The target was an HTH domain protein from Bacillaceae, with the sequence: MMRTKMRQQREKLNLSQQKVADTAGLTRVNYSSIERGRTEPNIEQMIAIAKALKVTPDVNFFEDFCDVSYQNPEEVI

The starting antibody Fv, numbered sequentially along each chain, was: VH: EVQLVQSGAEVKKPGASVKVSCKASGYTFTTFVMHWVRQAPGQGLEWIGYINPKTGRTTYRRKFQGRVTMTADTSTSTVYMELSSLRSEDTAVYYCARFSNNPNVDGIAYWGQGTLVTVSS VL: DVQVTQSPSSLSASVGDRVTITCRSSQSLREGDEYDALSWYLHKPGKAPQLLIYEATNRLSGVPDRFSGSGSGTDFTLTISSLQPEDFATYYCQQDYSTPFTFGQGTKVEIK

Co-folded model of the target and the binder:
């Protein structure tokens, strides 16, 4: 359940986890937890990470694919 | 505070199934994956697998593939682990466990109290 | 699968002793040259396991500083600098580099 697209993009940009985390306003450990699929990022974290990785925020970028009924739609509410 | 409270001890015969529950509180249930780990008598800790409660996705250790099913009920903040075709070597204490989401910590920091499952003829 | 193997399987020690437990991985646990995906746990009978060290060297808040983790790649060490009465327990290393996550077989630390 690793977020493979997220890791691949970071490696493509030749960035360390620490550099992405610093840019996104996260700790490296928190970033690692998200990248490795251990925690779900909230909307603010997704936007900050997408900006740091030079991608448009979208659910497919952060998804390791939901094989079950559905994900929580949003945390904005 | 984070709490993981498991269902009570079970005694089963070989060939039966057991379903252990783990009720989570003190955090947003869908934010963290839930692990299951067991310890048979006189043995070390053994990772069984985990479930993402948000997506329902699971990853199982291969030796349990086909015998274990993990599910999550978000309305009750409860994870279940069902193990079928029980054998005597499945006798163990079963733990649900969660990784830390402290921004400075990684690793399995929160554990349930454990559920003893005894498989005997 | 990644295997981790501990040494010794058990040891006897006195209060105040320096205790060293090793953990060896079948492949490198190093991620991106930034950290090692190796944790150490303490486990007492009748209690849940307790996380001590994460990413090989980082002590969890509230864990006494007599516990330290070291090593990188494939070879890791947990050191207890001055053993206390509450430290008699079984210790496990665990890799979380890749699934299946695996624990070492454990090291039982007993009072002499």

All structures were computed, and every effect on binding was inferred from those models rather than measured.

The first candidate changed heavy arginine 57 to lysine and light tyrosine 35 to leucine, and its predicted affinity fell below that of the starting design, which remained the current lead. Heavy Arg57, in CDR-H2, had formed a salt bridge with target Asp64 and rested against target Met1 and Phe65. Light Tyr35, in CDR-L1, had lain against target Arg28 and hydrogen-bonded to target Ser32. Lysine keeps the charge with less reach, and leucine lacks both ring and hydroxyl, but the complex was not modelled reliably and neither substitution could be singled out.

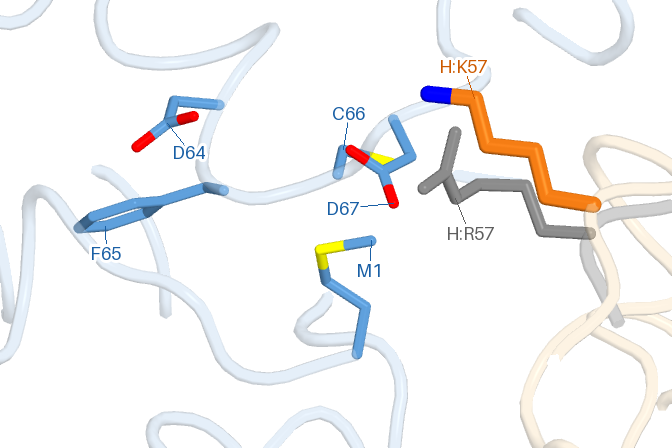
Heavy arginine 57 to lysine, with the old side chain in gray, the new one in orange, and target residues including Met1, Asp64 and Phe65 in blue. These views use one predicted model apiece and draw its polar contacts as dashes; the description keeps to bonds found in a majority of the models.

Changing light glutamate 34 to leucine gave a candidate expected to be a weaker binder than the current lead. This CDR-L1 glutamate had sat against target Ser16, Gln17 and Arg28 while hydrogen-bonding to the backbone of target Gln17 and Gln18. The new binding geometry was uncertain, but a leucine side chain cannot accept hydrogen bonds, so this attachment was probably lost.

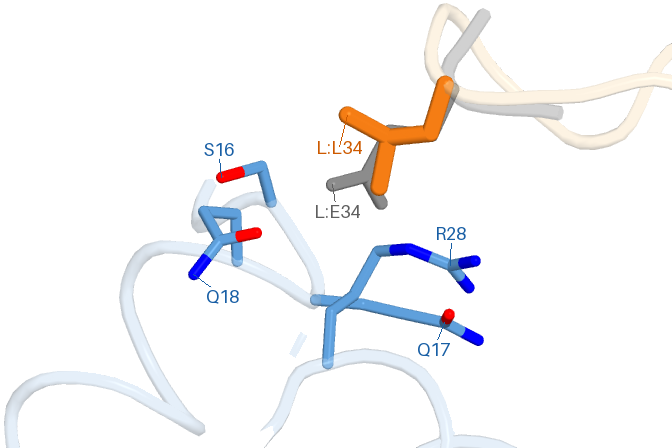
Light glutamate 34 to leucine, overlaid on the earlier design's pose beside target Ser16, Gln17, Gln18 and Arg28.

With the substitution of heavy lysine 54 to asparagine, predicted affinity fell. The lysine, in CDR-H2, had lain alongside target Glu40. No dependable placement emerged for the asparagine, although a shorter, neutral side chain would plausibly offer that acidic residue less contact and no opposing charge.

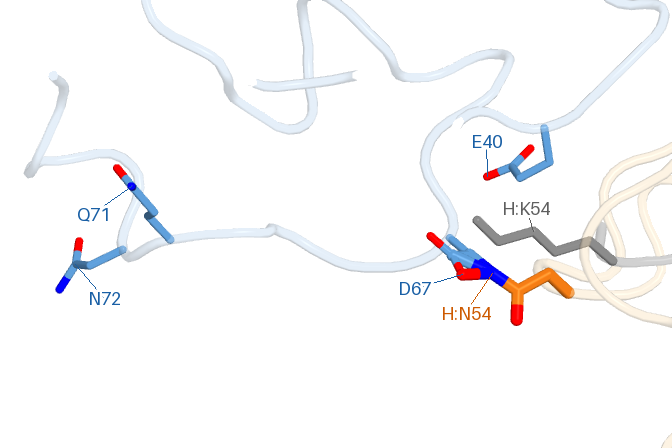
Heavy lysine 54 to asparagine, shown with target Glu40, Asp67, Gln71 and Asn72.

The substitution of light glutamate 55 to phenylalanine lowered predicted affinity. From CDR-L2, the glutamate had made a salt bridge with target Arg28. An aromatic ring can stack against arginine, but the model was too uncertain to show such a contact, and the outcome suggested that a ring did not make up for the charge pair.

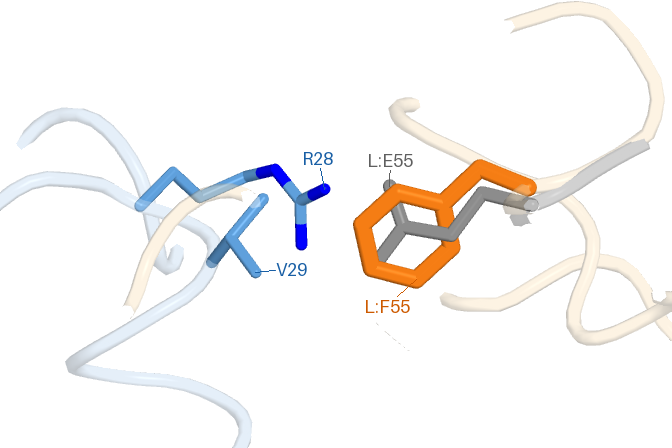
Light glutamate 55 to phenylalanine, superimposed on the earlier design's pose near target Arg28 and Val29.

A candidate that changed light glutamate 55 to leucine was also expected to be a weaker binder. Its contacts could not be assigned with confidence. Since aliphatic and aromatic replacements had both fared poorly, the missing salt bridge with target Arg28 was a likelier cause than the shape of either side chain.

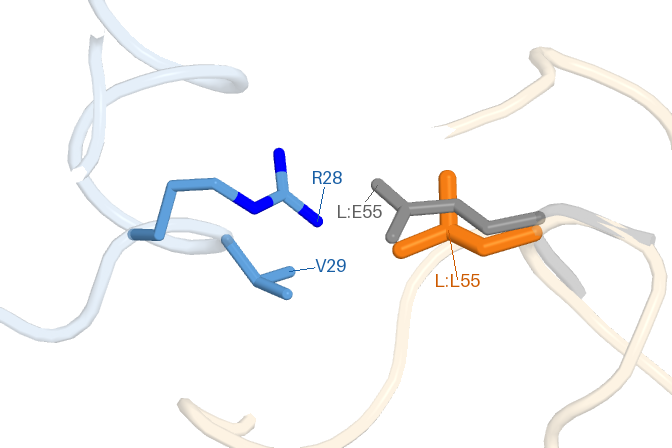
Light glutamate 55 to leucine, placed on the earlier design's pose with target Arg28 and Val29.

Predicted affinity fell on changing light tyrosine 35 to arginine, and the starting design remained the current lead. The tyrosine's contacts with target Arg28 and Ser32 lay in a basic region that also held target Arg36 and Arg38. Another positive charge may have been repelled there, though no trustworthy structure was available to show it. Loss of the phenol ring, shared with the earlier leucine candidate, may also have mattered.

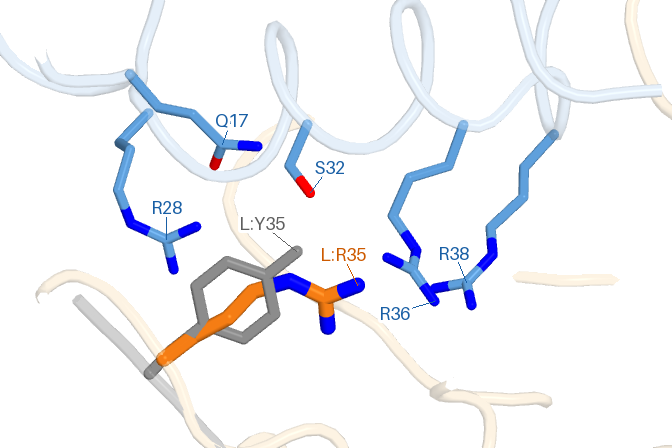
Light tyrosine 35 to arginine, overlaid on the earlier design's pose among target Gln17, Arg28, Ser32, Arg36 and Arg38.

Changing heavy proline 103 to aspartate raised predicted affinity, and this candidate became the current lead. The proline, in CDR-H3, had hydrogen-bonded through its backbone to target Thr27. Aspartate kept that bond, settled against the same threonine and added a hydrogen bond to target Asn30. Elsewhere, heavy Asp106 gained a salt bridge with target Arg36, while light Tyr97 lost its backbone hydrogen bond to that arginine. The gain plausibly came from adding a polar side-chain contact while preserving the backbone one.

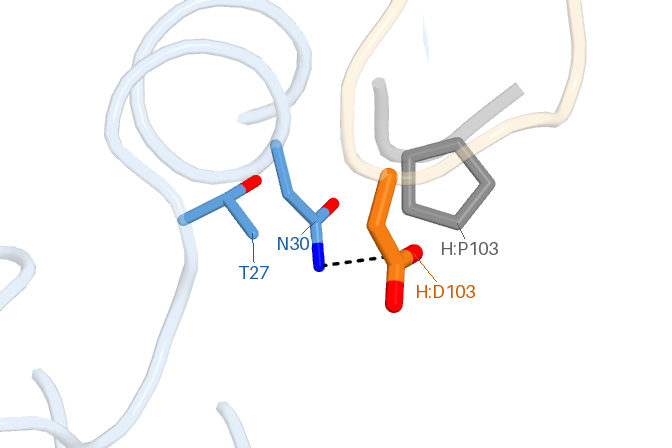
Heavy proline 103 to aspartate, shown with target Thr27 and Asn30.

The next candidate combined light glutamate 34 to asparagine with light glutamate 55 to tryptophan, and predicted affinity fell far below that of the current lead. Together these removed the carboxylates that had engaged the target's Gln17 and Gln18 backbone and its Arg28 side chain. Losing negative charge around that arginine was a reasonable explanation, but the binding mode was unresolved and the individual effects could not be separated.

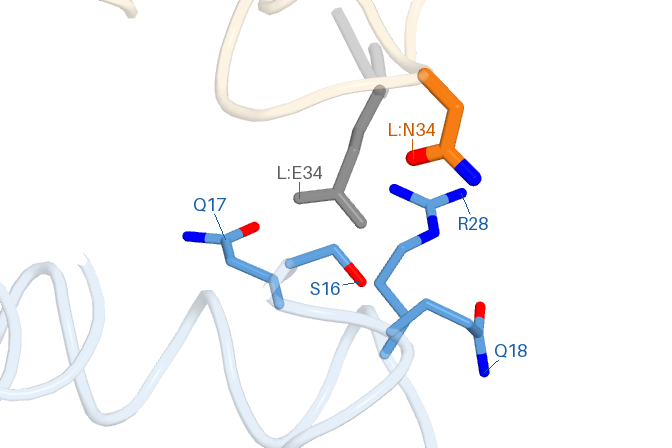
Light glutamate 34 to asparagine, beside target Ser16, Gln17, Gln18 and Arg28.

After the substitution of light glutamate 55 to aspartate, the Fv was expected to be a weaker binder. Aspartate retains the charge but is shorter by a methylene group. Although the model did not place it reliably, the result suggested that the salt bridge with target Arg28 depended on reach as well as charge.

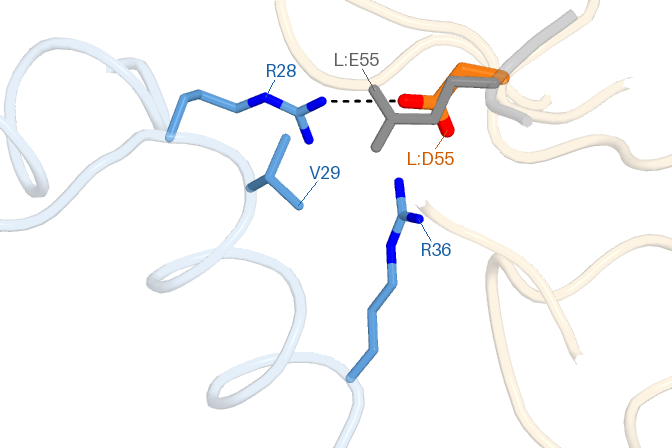
Light glutamate 55 to aspartate, with target Arg28, Val29 and Arg36.

The change of light glutamate 34 to leucine, now made in the presence of heavy Asp103, again lowered predicted affinity. The complex was once more poorly defined. The altered CDR-H3 apparently did not relieve the need for a side chain able to bond to the backbone of target Gln17 and Gln18.

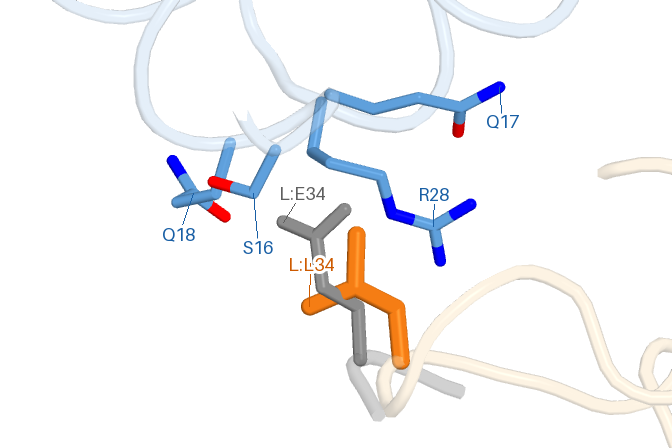
Light glutamate 34 to leucine, shown with target Ser16, Gln17, Gln18 and Arg28.

When heavy asparagine 104 to threonine was paired with light aspartate 96 to leucine, predicted affinity rose, and both substitutions passed into the current lead. In CDR-H3, heavy Asn104 had only grazed target Thr27 and Val29, and threonine grazed just the valine. In CDR-L3, light Asp96 had made salt bridges and backbone hydrogen bonds with target Arg36 and Arg38, and leucine kept only the backbone bond to the latter.

The surrounding contacts shifted as well. Target Arg36 exchanged its salt bridge with heavy Asp106 for one with light Glu31 and regained its bond to the backbone of light Tyr97. Heavy Asn101 gained a hydrogen bond to target Asn30, whereas light Tyr35 lost its bond to target Ser32. This rearrangement may have outweighed the lost salt bridges, but neither substitution was tested alone.

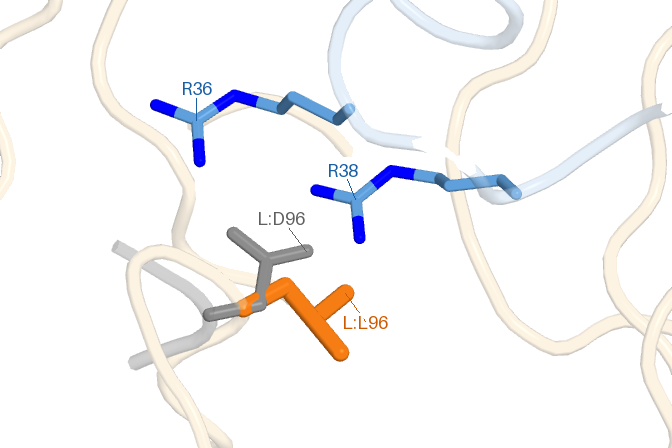
Light aspartate 96 to leucine, beside target Arg36 and Arg38.

A candidate that changed light threonine 99 to glutamate was expected to be a much stronger binder and became the current lead. The threonine, in CDR-L3, had made no consistent contact with the target, and the glutamate only brushed target Met1. Light Tyr97 came to rest against target Arg36, and heavy Asn101 lost its hydrogen bond to target Asn30. These small changes did not explain the size of the gain, although longer-range attraction to the arginine-rich site may have contributed.

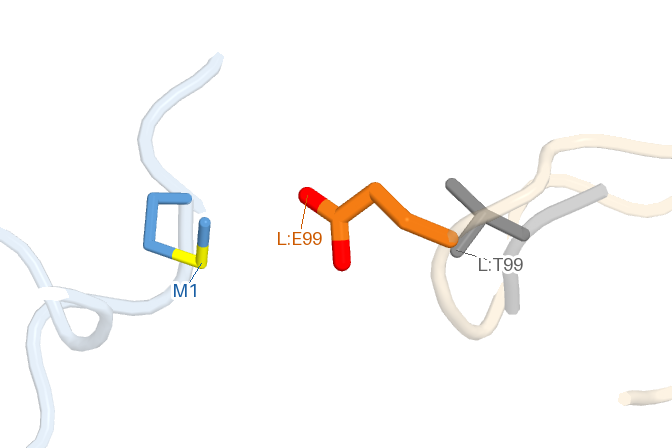
Light threonine 99 to glutamate, shown with target Met1.

Predicted affinity fell with the substitution of light glutamate 34 to aspartate. The aspartate preserved the hydrogen bonds to the backbone of target Gln17 and Gln18, stayed against target Ser16 and Gln17, and also met target Arg28. However, light Tyr35 lost its hydrogen bond to target Gln17 and its contact with target Ser32, and light Glu31 came close to the similarly charged target Glu11. The shorter side chain may have held its bonds at the expense of the fit of neighbouring CDR-L1 residues.

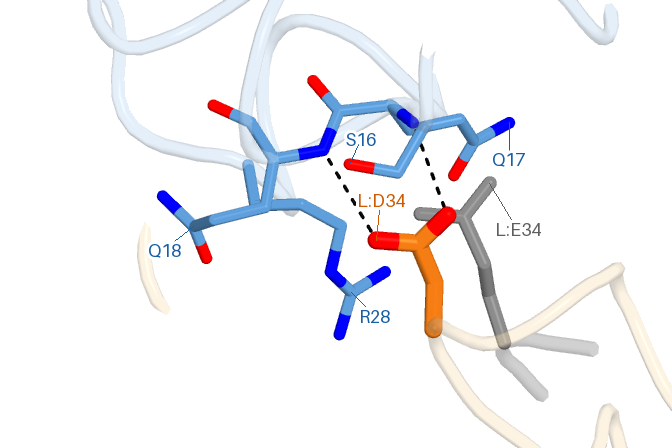
Light glutamate 34 to aspartate, near target Ser16, Gln17, Gln18 and Arg28.

Changing light phenylalanine 101 to tyrosine left predicted affinity essentially unchanged, so the current lead was retained. The CDR-L3 phenylalanine had made only glancing contact with target Arg38, whereas tyrosine hydrogen-bonded to it. That arginine already had several partners, and the new bond may have done little more than repay the cost of taking a hydroxyl out of water.

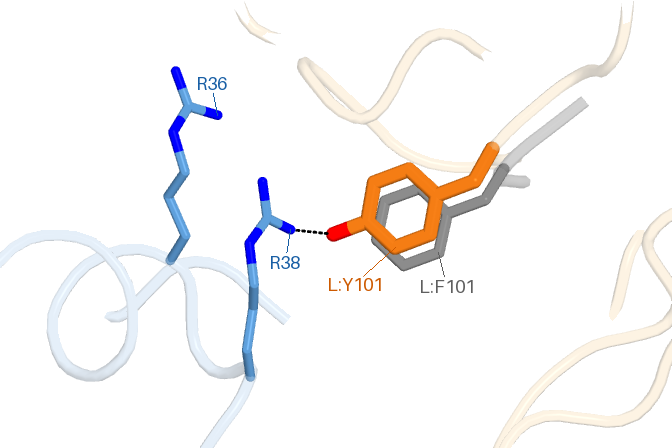
Light phenylalanine 101 to tyrosine, with target Arg36 and Arg38.

The substitution of light serine 98 to aspartate produced a candidate expected to be a weaker binder. Neither residue at this CDR-L3 position engaged the target consistently, and the only contact lost was between light Tyr35 and target Ser32. The cause was unclear, but the contrast with light Glu99 next door indicated that the value of negative charge depended on its position.

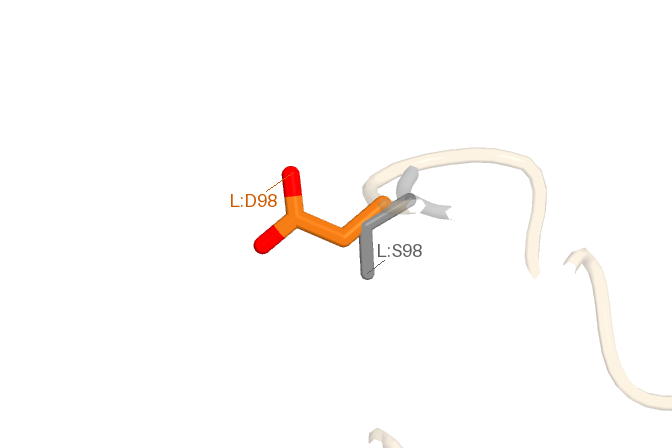
Light serine 98 to aspartate, with no target residue near enough to be drawn.

Combining heavy valine 33 to leucine with light glutamate 34 to aspartate lowered predicted affinity. In CDR-H1, leucine kept the valine's main-chain hydrogen bond and close contact with target Arg38. Light Asp34 still bonded to the backbone of target Gln17 and Gln18, but traded contact with target Ser16 for target Arg28. Heavy Asp106 no longer nestled against target Arg38, and light Tyr35 again lost its hydrogen bond to target Gln17. Because the aspartate had been unfavorable alone, the leucine's own effect remained unknown.

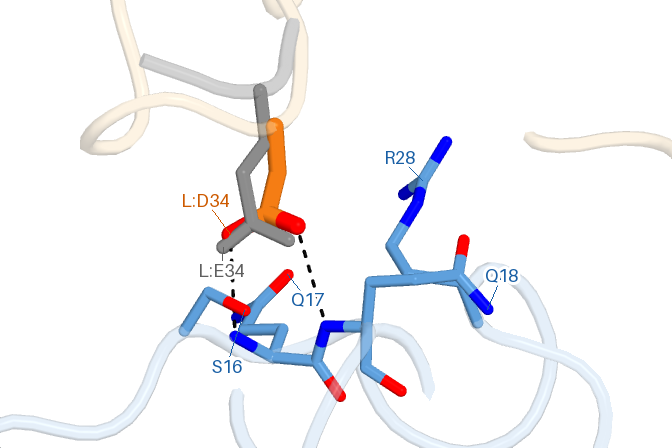
Light glutamate 34 to aspartate, shown with target Ser16, Gln17, Gln18 and Arg28.

A candidate carrying heavy tyrosine 50 to phenylalanine and heavy threonine 104 to isoleucine was expected to be a much weaker binder. Heavy Tyr50, in CDR-H2, had hydrogen-bonded to the backbone of target Met1, while phenylalanine, lacking the hydroxyl, scarcely reached that residue. Isoleucine skimmed target Val29 just as threonine had, and light Tyr97 lost its close packing with target Arg36. The missing hydrogen bond was the most visible explanation, but an effect of isoleucine on CDR-H3 could not be excluded.

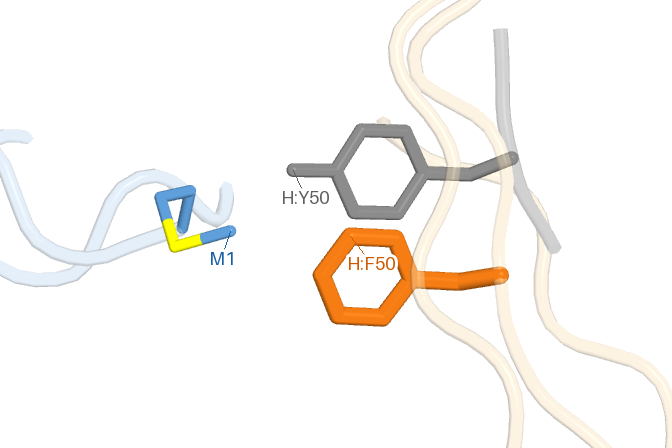
Heavy tyrosine 50 to phenylalanine, beside target Met1.

With heavy threonine 31 to glycine and light leucine 96 to aspartate, predicted affinity fell sharply. The glycine, in CDR-H1, kept the main-chain hydrogen bond with target Glu40. The restored aspartate recovered its salt bridges with target Arg36 and Arg38, and target Arg36 switched back from light Glu31 to heavy Asp106. Close packing was lost between light Glu31 and target Gln17 and between heavy Asp106 and target Arg38, but gained between heavy Tyr50 and target Met1 and between light Glu34 and target Arg28. The result was consistent with light Leu96 supporting a better arrangement around target Arg36, although glycine could also have loosened its own loop.

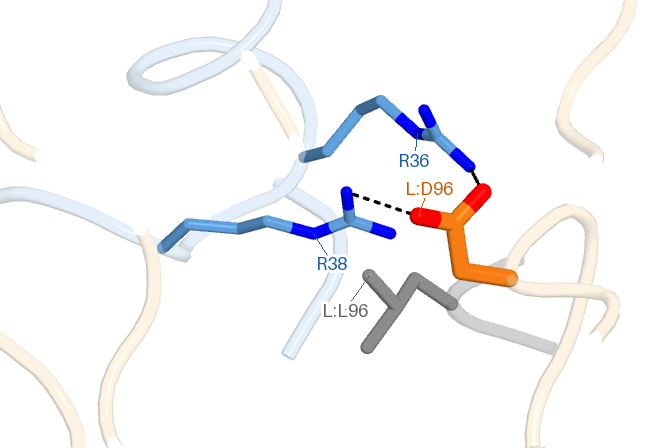
Light leucine 96 to aspartate, shown with target Arg36 and Arg38.

The best design overall carried heavy proline 103 to aspartate, heavy asparagine 104 to threonine, light aspartate 96 to leucine and light threonine 99 to glutamate. Its interface was modelled with confidence, and it was expected to be a much stronger binder than the starting Fv.

Its sequence was: VH: EVQLVQSGAEVKKPGASVKVSCKASGYTFTTFVMHWVRQAPGQGLEWIGYINPKTGRTTYRRKFQGRVTMTADTSTSTVYMELSSLRSEDTAVYYCARFSNNDTVDGIAYWGQGTLVTVSS VL: DVQVTQSPSSLSASVGDRVTITCRSSQSLREGDEYDALSWYLHKPGKAPQLLIYEATNRLSGVPDRFSGSGSGTDFTLTISSLQPEDFATYYCQQLYSEPFTFGQGTKVEIK

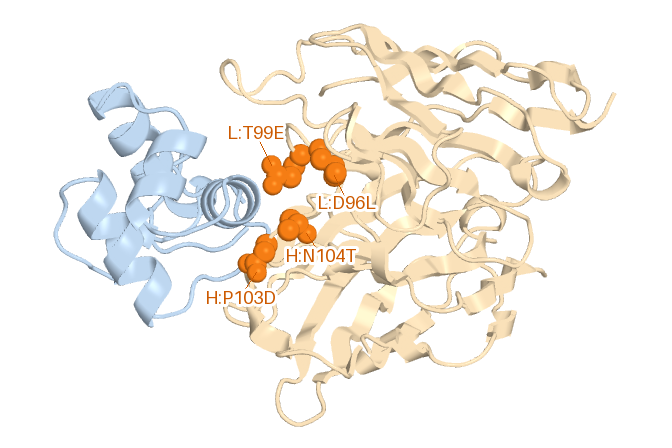
The whole final complex, with the target in pale blue, the binder in pale orange and the side chains that differ from the start as orange spheres.

Against this target, the predictions favored well-placed acidic side chains facing an arginine-rich surface. Light Glu31 paired with target Arg7, Arg10 and Arg36, light Glu55 with target Arg28, and heavy Asp106 with target Arg38. Glutamate was preferred over every replacement tried at light 55 and at light 34, where it bonded to the backbone of target Gln17 and Gln18. The gains traceable to single substitutions also came from acids: heavy Asp103 beside target Thr27, and light Glu99 at the edge of the interface.

Aromatic and backbone contacts carried much of the remaining modelled interface. Heavy Val33, heavy Phe99 and the backbone of light Leu96 surrounded target Arg38, while light Tyr35 and Tyr97 engaged target Arg36. Heavy Phe32 lay against target Thr39, and heavy Thr31, Asn52 and Lys54 held target Glu40, with lysine preferred over asparagine at heavy 54. Support for light Leu96 and for heavy Thr31, Tyr50 and Thr104 came only from paired substitutions. The predictions argued against shortening or neutralizing light Glu34 and Glu55, and against arginine at light 35 or aspartate at light 98. They favored judging each substitution by its effect on the neighbouring contacts, since an added hydrogen bond or salt bridge did not always raise predicted affinity.